# Nanobody design against the helices of FlgB

The nanobody covers a mostly helical surface of FlgB, a flagellar basal body rod protein from a Planctomycetota bacterium. Leucines and aromatic side chains make much of this surface hydrophobic, with basic and polar residues among them. All structures and binding effects described here come from computation, and none has been measured.

Target sequence: MDDPRLTVLTRLMDVAVQRQQVHAGNLANVNTPGYKARALAFNDAFNQALDEQGLDRALAVRPEVYEPLATPADPDGNDVSSEREVAALAKNKLLFDTYSQLARGKMRLLNTAMTAAPGG

Starting nanobody: QVQLQESGGGLVQAGGSLRLSCAASGSNFIIAVMGWYRQAPGKLRELVAAITIVGFTAYADSVKGRFTISRDNAKNTVYLQMNSLKAEDTAVYYCNAFTFSAFGLYEYWGQGTQVTVSS

Modelled complex:
């Protein structure tokens, strides 16, 4: 009965929680001299493991924190862009909420399939 | 592979309106989030608006109240209605889609469409 898509959605929600913490940490350090913004890498490693080793190995992939060095640093060496971090938090929250609702929808769809067919 | 095709860019006078469209083609995936980013010359690409498959939205503060994102899930198409355009909205606008499927977790970008707002 375990749906591998539900398992993937649960893992993605866990990764989203970790990503939220990273971007919140960046914002907390927007005024810290020398601070470099961090990001969470997961998807490429997940995809590679899935393709080469299968789902069980992909689900075991651990997210990695890294410094993208993608934004210009100000004179004190800090490269946190508060606008970009707020946008990343908002997008990450939308992704978490989407995974949560899809996971609930799959649970409801399994329960409902005995009684009614949804559209589409 | 998902392919994204943008349309609707162009030149418009300040105060005017444009409607961008982006259609995603492909099969065997869920497009969890679609949206628009923009990049002005010499600036970093920034989020403009995003919409989830269930209809939740997020907007950059600079476009709230002026831009509206919407999505037709049956067509895998996202729209950006841009009203009250300002010179600062001049940029290349990129469609973005985030997918998951049995084959992985992917983010896709369109090639971009130019929006130019003359003052």
């Amino acid at each position: 009965m375990d749906d591998p898509r539900l398992t993937v959605l649960t893992r993605l929600m866990d990764v989203a929680v970790q990503r939220q913490q990273v971007h919140a940490g960046n914002l907390a350090n927007v005024n810290t001299p020398g601070y470099k913004a961090r990001a969470l890498a997961f998807n490429d490693a997940f995809n590679q493991a899935l393709d080469e080793q299968g789902l069980d190995r992909a689900l075991a992939v651990r997210p990695e924190v890294y410094e993208p060095l993608a934004t210009p640093a100000d004179p004190d060496g800090n490269d946190v862009s508060s606008e970009r971090e707020v946008a990343a938090l908002a997008k990450n929250k939308l992704l978490f909420d989407t995974y949560s609702q899809l996971a609930r929808g799959k649970m409801r769809l399994l329960n409902t399939a005995m009684t009614a067919a949804p559209g589409g | 592979q998902v392919q994204l095709q943008e349309s609707g860019g162009g030149l418009v006078q300040a105060g005017g309106s444009l409607r961008l469209s982006c259609a995603a083609s492909g099969s065997n995936f869920i497009i969890a989030v679609m949206g628009w980013y923009r990049q002005a010359p010499g600036k970093l690409r920034e989020l403009v608006a995003a919409i989830t498959i269930v209809g939740f939205t997020a907007y950059a503060d600079s476009v709230k109240g002026r831009f509206t994102i919407s999505r037709d899930n049956a067509k895998n198409t996202v729209y950006l209605q841009m009203n009250s355009l300002k010179a600062e909205d001049t940029a290349v606008y990129y469609c973005n889609a985030f997918t998951f499927s049995a084959f992985g977790l992917y983010e896709y970008w369109g090639q971009g469409t130019q929006v130019t707002v003359s003052s």

Numbering runs sequentially along each chain. Each variant is made from the best design so far and compared with it.

## CDR2 and CDR3 against the helices

T52H sharply decreases predicted affinity. In CDR2, Thr52 rests against target Leu94 and Thr98, whereas the histidine variant cannot be placed reliably. The imidazole ring may be too bulky for a position so close to the helix.

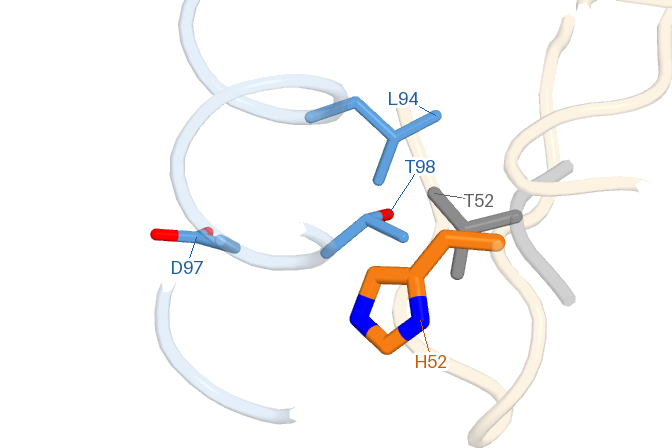
T52H beside target Leu94, Asp97 and Thr98, with the old side chain in gray, the new one in orange and target residues in blue. Throughout, dashed lines are the polar contacts of just the one model drawn; the text counts only contacts that most of the models share.

With L105S, predicted affinity decreases. Leu105 of CDR3 nestles among target Leu12, Phe42, Asn43 and Phe46, and makes a backbone hydrogen bond to target Asn47. The serine variant has no dependable pose, probably because a small hydroxyl side chain cannot fill this largely hydrophobic patch.

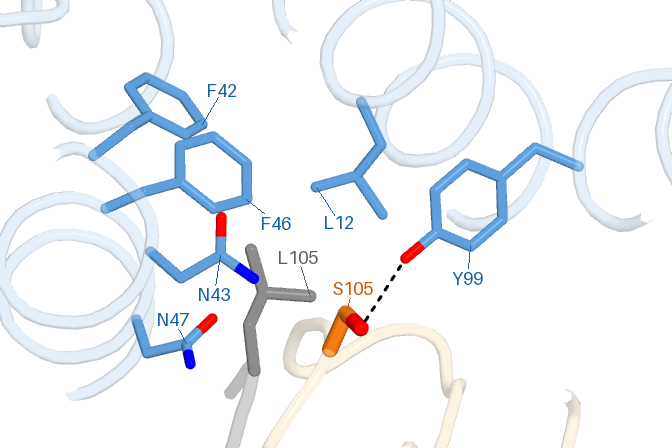
L105S with target Leu12, Phe42, Asn43, Phe46, Asn47 and Tyr99.

## CDR1 and the tip of CDR3

I30S+V33K+F103L brings a large decrease in predicted affinity. Beforehand, binder Val33 contacts target Leu95, binder Phe103 grazes target Leu50, and binder Ile30 has no stable partner. Afterwards the binding mode is uncertain. A lysine near target Leu95 and Lys91 could suffer both burial and charge repulsion, but its effect is not isolated.

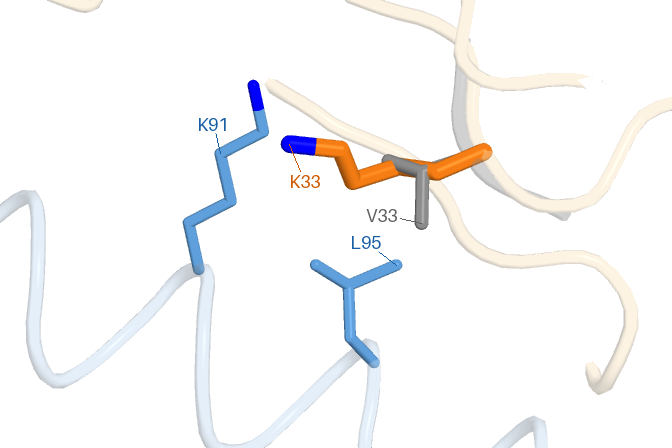
V33K laid onto the earlier design's pose, with target Lys91 and Leu95.

F103D increases predicted affinity and is carried forward. Like the phenylalanine, binder Asp103 only brushes target Leu50, and it adds a faint contact with target Asn47. The pose shifts, separating binder Phe56 from target Gln101 and binder Phe98 from target Leu95. Aspartate may suit an exposed loop tip, though the contacts do not explain the gain.

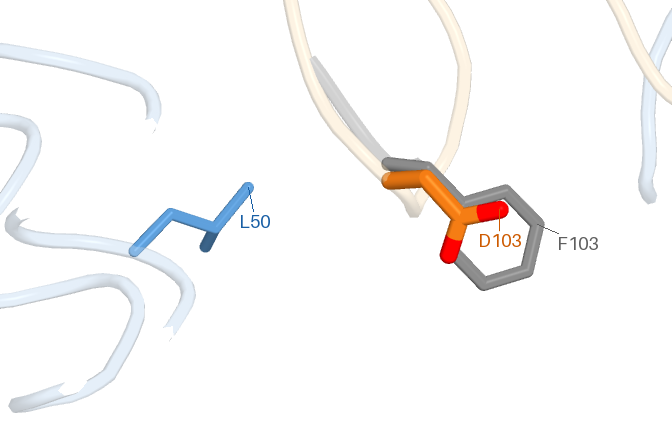
F103D beside target Leu50.

For A102W, predicted affinity decreases. Binder Ala102 lies at the edge of target Leu50, while the tryptophan reaches target Pro4 and Arg5. The nanobody shifts and regains the contacts its Phe56 and Phe98 had lost. The large ring may pull it into a less favorable position despite the added contacts.

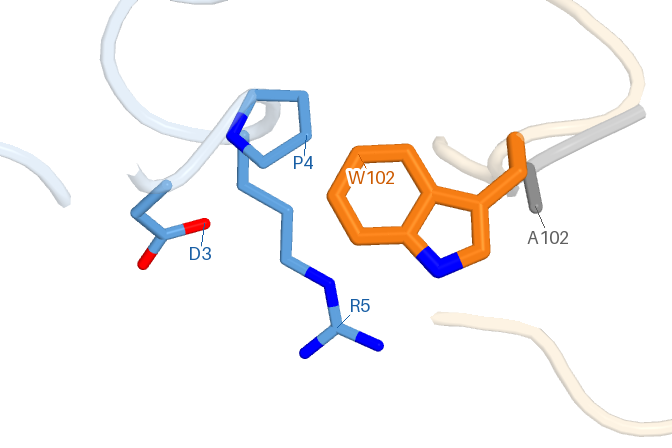
A102W with target Asp3, Pro4 and Arg5.

Combining F29G+I30K+A32L+T57I greatly decreases predicted affinity. Binder Phe29 and Ile30 have no lasting contacts, while binder Ala32 and Thr57 skim target Thr98 and Leu94, respectively. The variant yields no trustworthy pose, and these sparse contacts do not reveal which mutation is responsible.

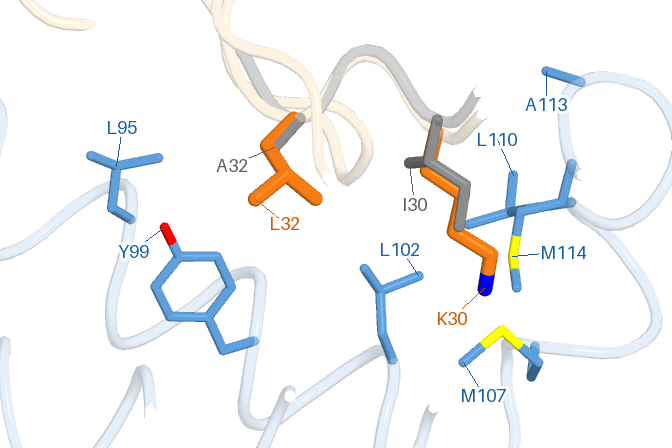
I30K and A32L laid onto the earlier design's pose, with target residues including Leu95, Tyr99, Leu102 and Met107.

A32L alone produces a large increase in predicted affinity and is kept. Where binder Ala32 hardly reaches target Thr98, leucine extends to the ring of target Tyr99. As the pose adjusts, binder Phe98 recovers target Leu95 and binder Phe100 leaves target Leu9. The longer side chain probably fills hydrophobic space that alanine leaves empty. The preceding variant's loss therefore seems to come from its other mutations or from the combination.

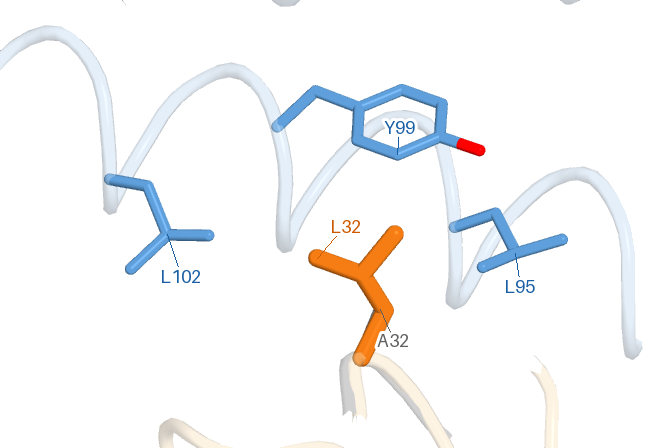
A32L with target Leu95, Tyr99 and Leu102.

## The length of CDR3 and its neighbors

With V33E+G104S+Y106T, predicted affinity decreases steeply. Before the change, binder Val33 meets target Leu95, binder Tyr106 leans on target Asn47, and binder Gly104 lightly touches target Phe46, Asn47 and Leu50. None of the replacements holds a contact. The pose shifts, and binder Leu47, Ala58 and Leu105 lose target Ala87, Leu94 and Phe42, respectively. Placing a charge against target Leu95 is one plausible cause.

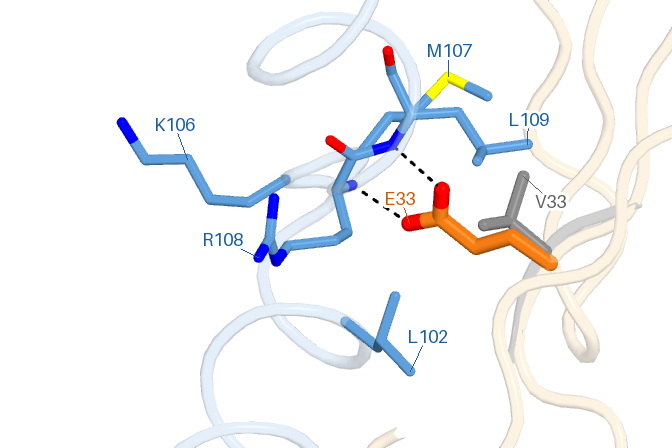
V33E with the old binder laid onto the new pose, showing target Leu102 and Lys106 through Leu109.

T52L+F100Q+G104S also causes a large decrease in predicted affinity. In the best design so far, binder Thr52 hydrogen-bonds to target Thr98, binder Phe100 covers target Val8, and binder Gly104 sits near target Phe46. The variant's placement is unresolved. Leucine cannot make a side-chain hydrogen bond, glutamine is less hydrophobic than phenylalanine, and serine restricts the backbone more than glycine, so any of them could contribute.

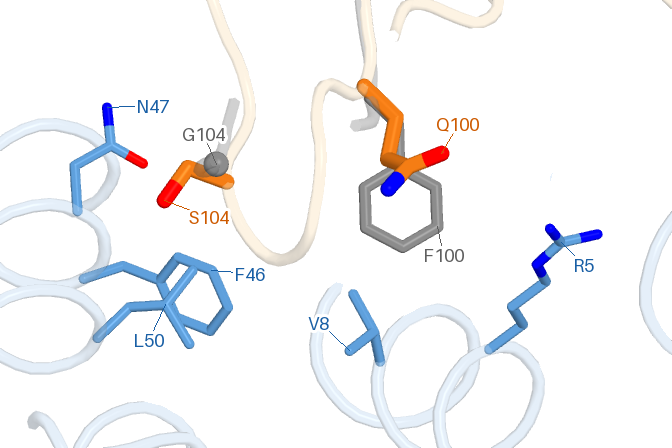
F100Q and G104S laid onto the earlier design's pose, with target Arg5, Val8, Phe46, Asn47 and Leu50.

E107H strongly decreases predicted affinity. Binder Glu107 forms a salt bridge with target Lys91, which a mostly neutral histidine cannot replace. The nanobody adopts a different pose, with its His107 against target Ala113 and Met114. This suggests that the charge pair helps to orient this design.

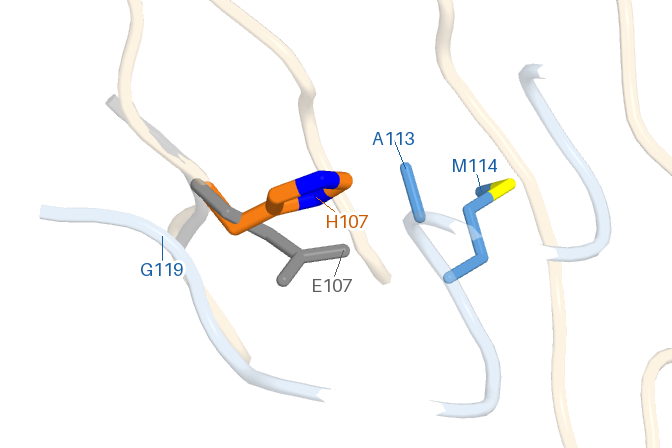
E107H with the old binder laid onto the new pose, showing target Ala113, Met114 and Gly119.

The variant F98A+D103I+L105I+Y106W shows a decrease in predicted affinity. Binder Ala98 no longer reaches target Leu95, and binder Ile105 keeps the backbone hydrogen bond but loses target Phe42. Binder Ile103 remains peripheral, and binder Trp106 lies against target Asn47 as the tyrosine does. Poorer packing at positions 98 and 105 is a reasonable explanation, although giving up the aspartate may also matter.

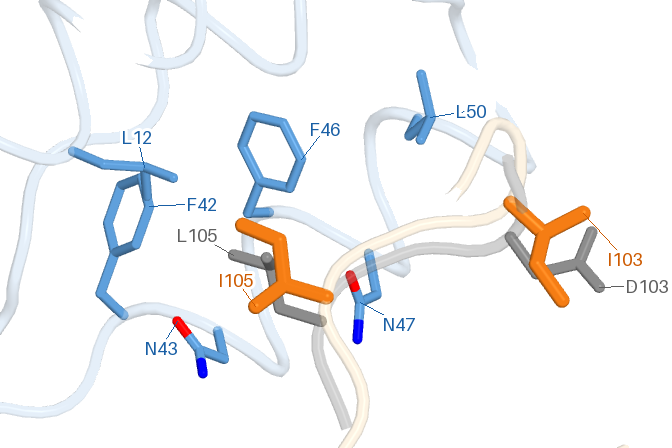
L105I and D103I with target Leu12, Phe42, Asn43, Phe46, Asn47 and Leu50.

After A102D, predicted affinity decreases sharply. Binder Ala102 makes only glancing contact with target Leu50, and no reliable complex emerges with aspartate, so contacts offer little explanation. Since tryptophan also fares worse here, the loop may favor a small, uncharged residue.

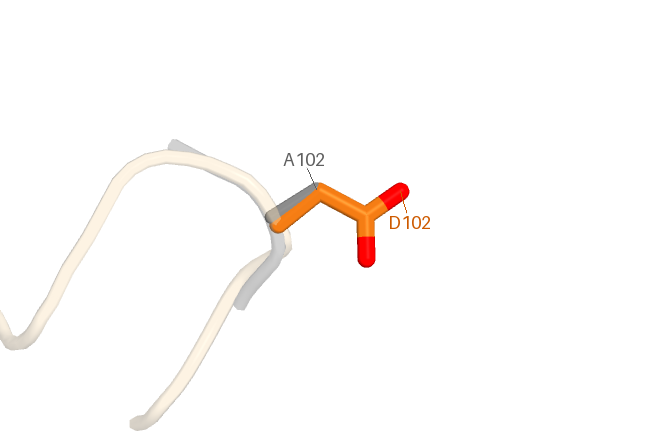
A102D laid onto the earlier design's pose, with no target residue close enough to be drawn.

## The loops around target Arg5 and the Lys91 to Leu102 stretch

I30E+T52N+V54F increases predicted affinity, and all three mutations are carried forward. Binder Glu30 forms a salt bridge with target Arg5, giving this position a steady partner. Binder Asn52 preserves threonine's contacts with target Leu94 and Thr98, including the hydrogen bond. Binder Phe54 presents a larger surface than valine to the same target residues, Thr98, Gln101 and Leu102.

Nearby, binder Leu32 gains target Thr98 and Leu102, and binder Ala58 gains target Ala90, while binder Phe56 releases target Asp97 and Thr98. The new charge pair and fuller packing may both help, but their contributions cannot be separated.

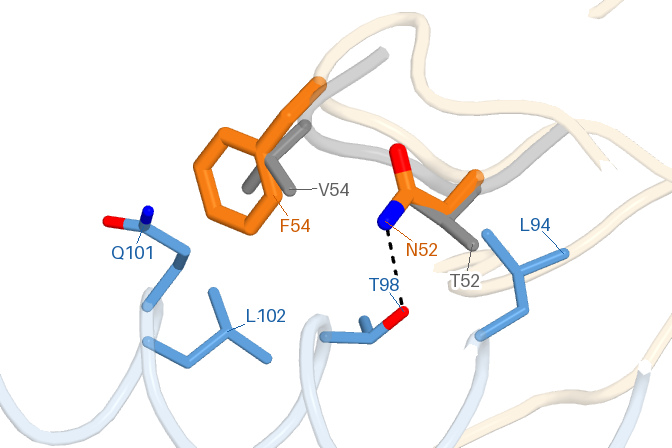
V54F and T52N with target Leu94, Thr98, Gln101 and Leu102.

V33F+F100Y+D103Y+G104W leads to a steep decrease in predicted affinity. Binder Phe33 adds target Lys91 and Leu94 to valine's contact with Leu95. Binder Tyr103 reaches target Pro4, Val8 and Leu55, and binder Trp104 lies over target Asn47, Leu50 and Asp51, hydrogen-bonding to the aspartate. However, binder Tyr100 lacks phenylalanine's contact with target Leu9, and binder Leu32 and Tyr106 lose target Leu102 and Asn47, respectively. So much added bulk may disturb the existing fit.

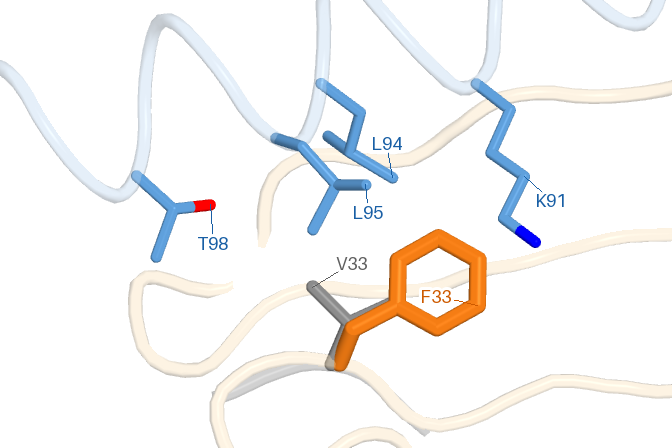
V33F with target Lys91, Leu94, Leu95 and Thr98.

With F29G+A58I+F98N+Y106G, predicted affinity increases, and the whole set is retained. Binder Ile58 keeps alanine's contacts with target Ala90 and Leu94 and adds Lys91. Binder Asn98 gives up target Tyr99, stays against target Leu95 and hydrogen-bonds to target Lys91. Binder Asn96 also gains a hydrogen bond to that lysine, and binder Val33 now touches both it and target Leu94.

Binder position 29 stays without a steady contact, and binder Gly106 drops tyrosine's contact with target Asn47. The gain may reflect better enclosure of target Lys91, with hydrophobic groups along its stem and amides at its charged tip, though no single mutation can be credited.

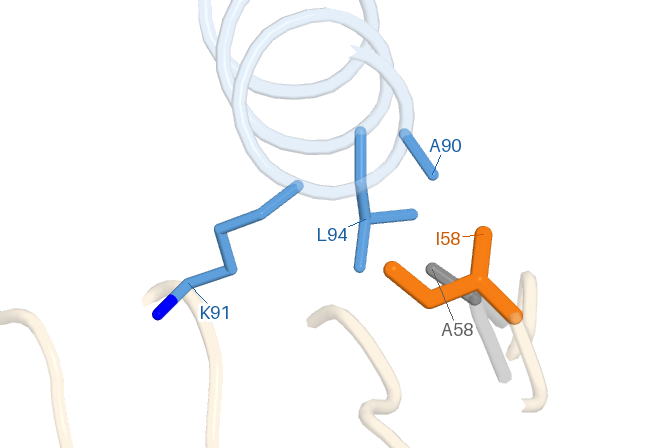
A58I with target Ala90, Lys91 and Leu94.

L32I leaves predicted affinity essentially unchanged, so leucine stays. Binder Ile32 holds target Thr98 and Tyr99 but loses Leu102, and binder Val33 parts from target Lys91. Either branched hydrophobic side chain appears to cover this patch adequately.

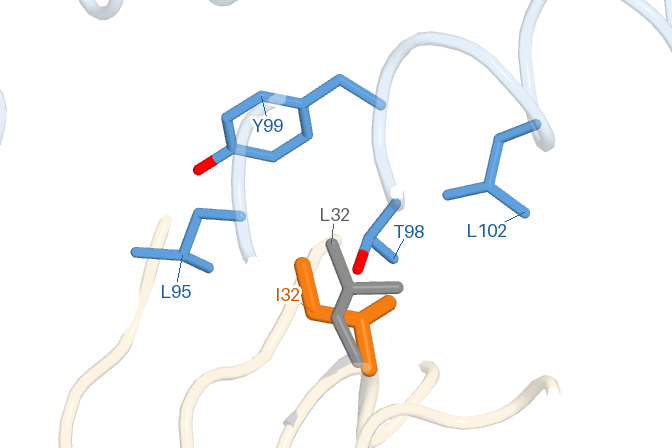
L32I with target Leu95, Thr98, Tyr99 and Leu102.

## The whole interface

The best design overall carries F29G+I30E+A32L+T52N+V54F+A58I+F98N+F103D+Y106G, and its predicted affinity is far higher than that of the starting nanobody. Its interface is modelled with confidence.

Final nanobody: QVQLQESGGGLVQAGGSLRLSCAASGSNGEILVMGWYRQAPGKLRELVAAINIFGFTIYADSVKGRFTISRDNAKNTVYLQMNSLKAEDTAVYYCNANTFSADGLGEYWGQGTQVTVSS

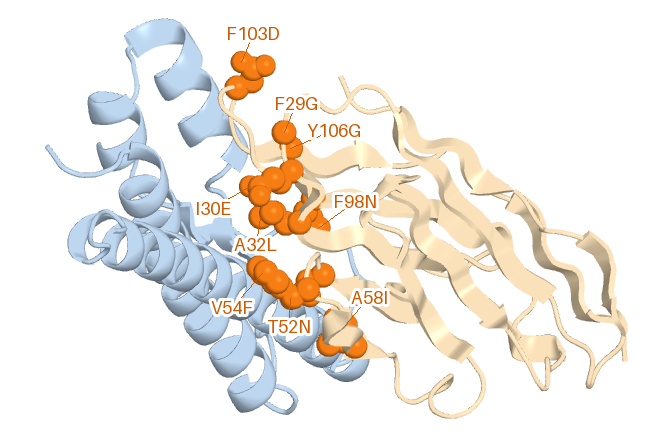
The final complex, with the target in pale blue, the binder in pale orange and side chains that differ from the start as orange spheres.

The predictions favor hydrophobic coverage of the target helix from Ala90 to Leu102. The clearest evidence is for leucine or isoleucine at binder position 32, accompanied in the best design by Val33, Phe54 and Ile58. On the neighboring helices, they favor keeping binder Leu105 against target Leu12 and Phe46, while binder Phe100 covers target Val8 and Leu9.

Among polar positions, the favored designs have a compact hydrogen-bonding residue at binder position 52, facing target Thr98, and aspartate at the peripheral position 103. The best design also pairs binder Glu30 with target Arg5 and surrounds target Lys91 with binder Tyr37, Asn96 and Asn98, although Glu30 and Asn98 are tested only alongside other mutations. Glutamate is preferred to histidine at binder position 107, even though its salt bridge is not among the final contacts.

The predictions disfavor histidine at binder position 52, serine at 105, and tryptophan or aspartate at 102. Combined variants also caution against charge at position 33 and against adding several large aromatics at once. On this surface, extra contacts do not by themselves increase predicted affinity.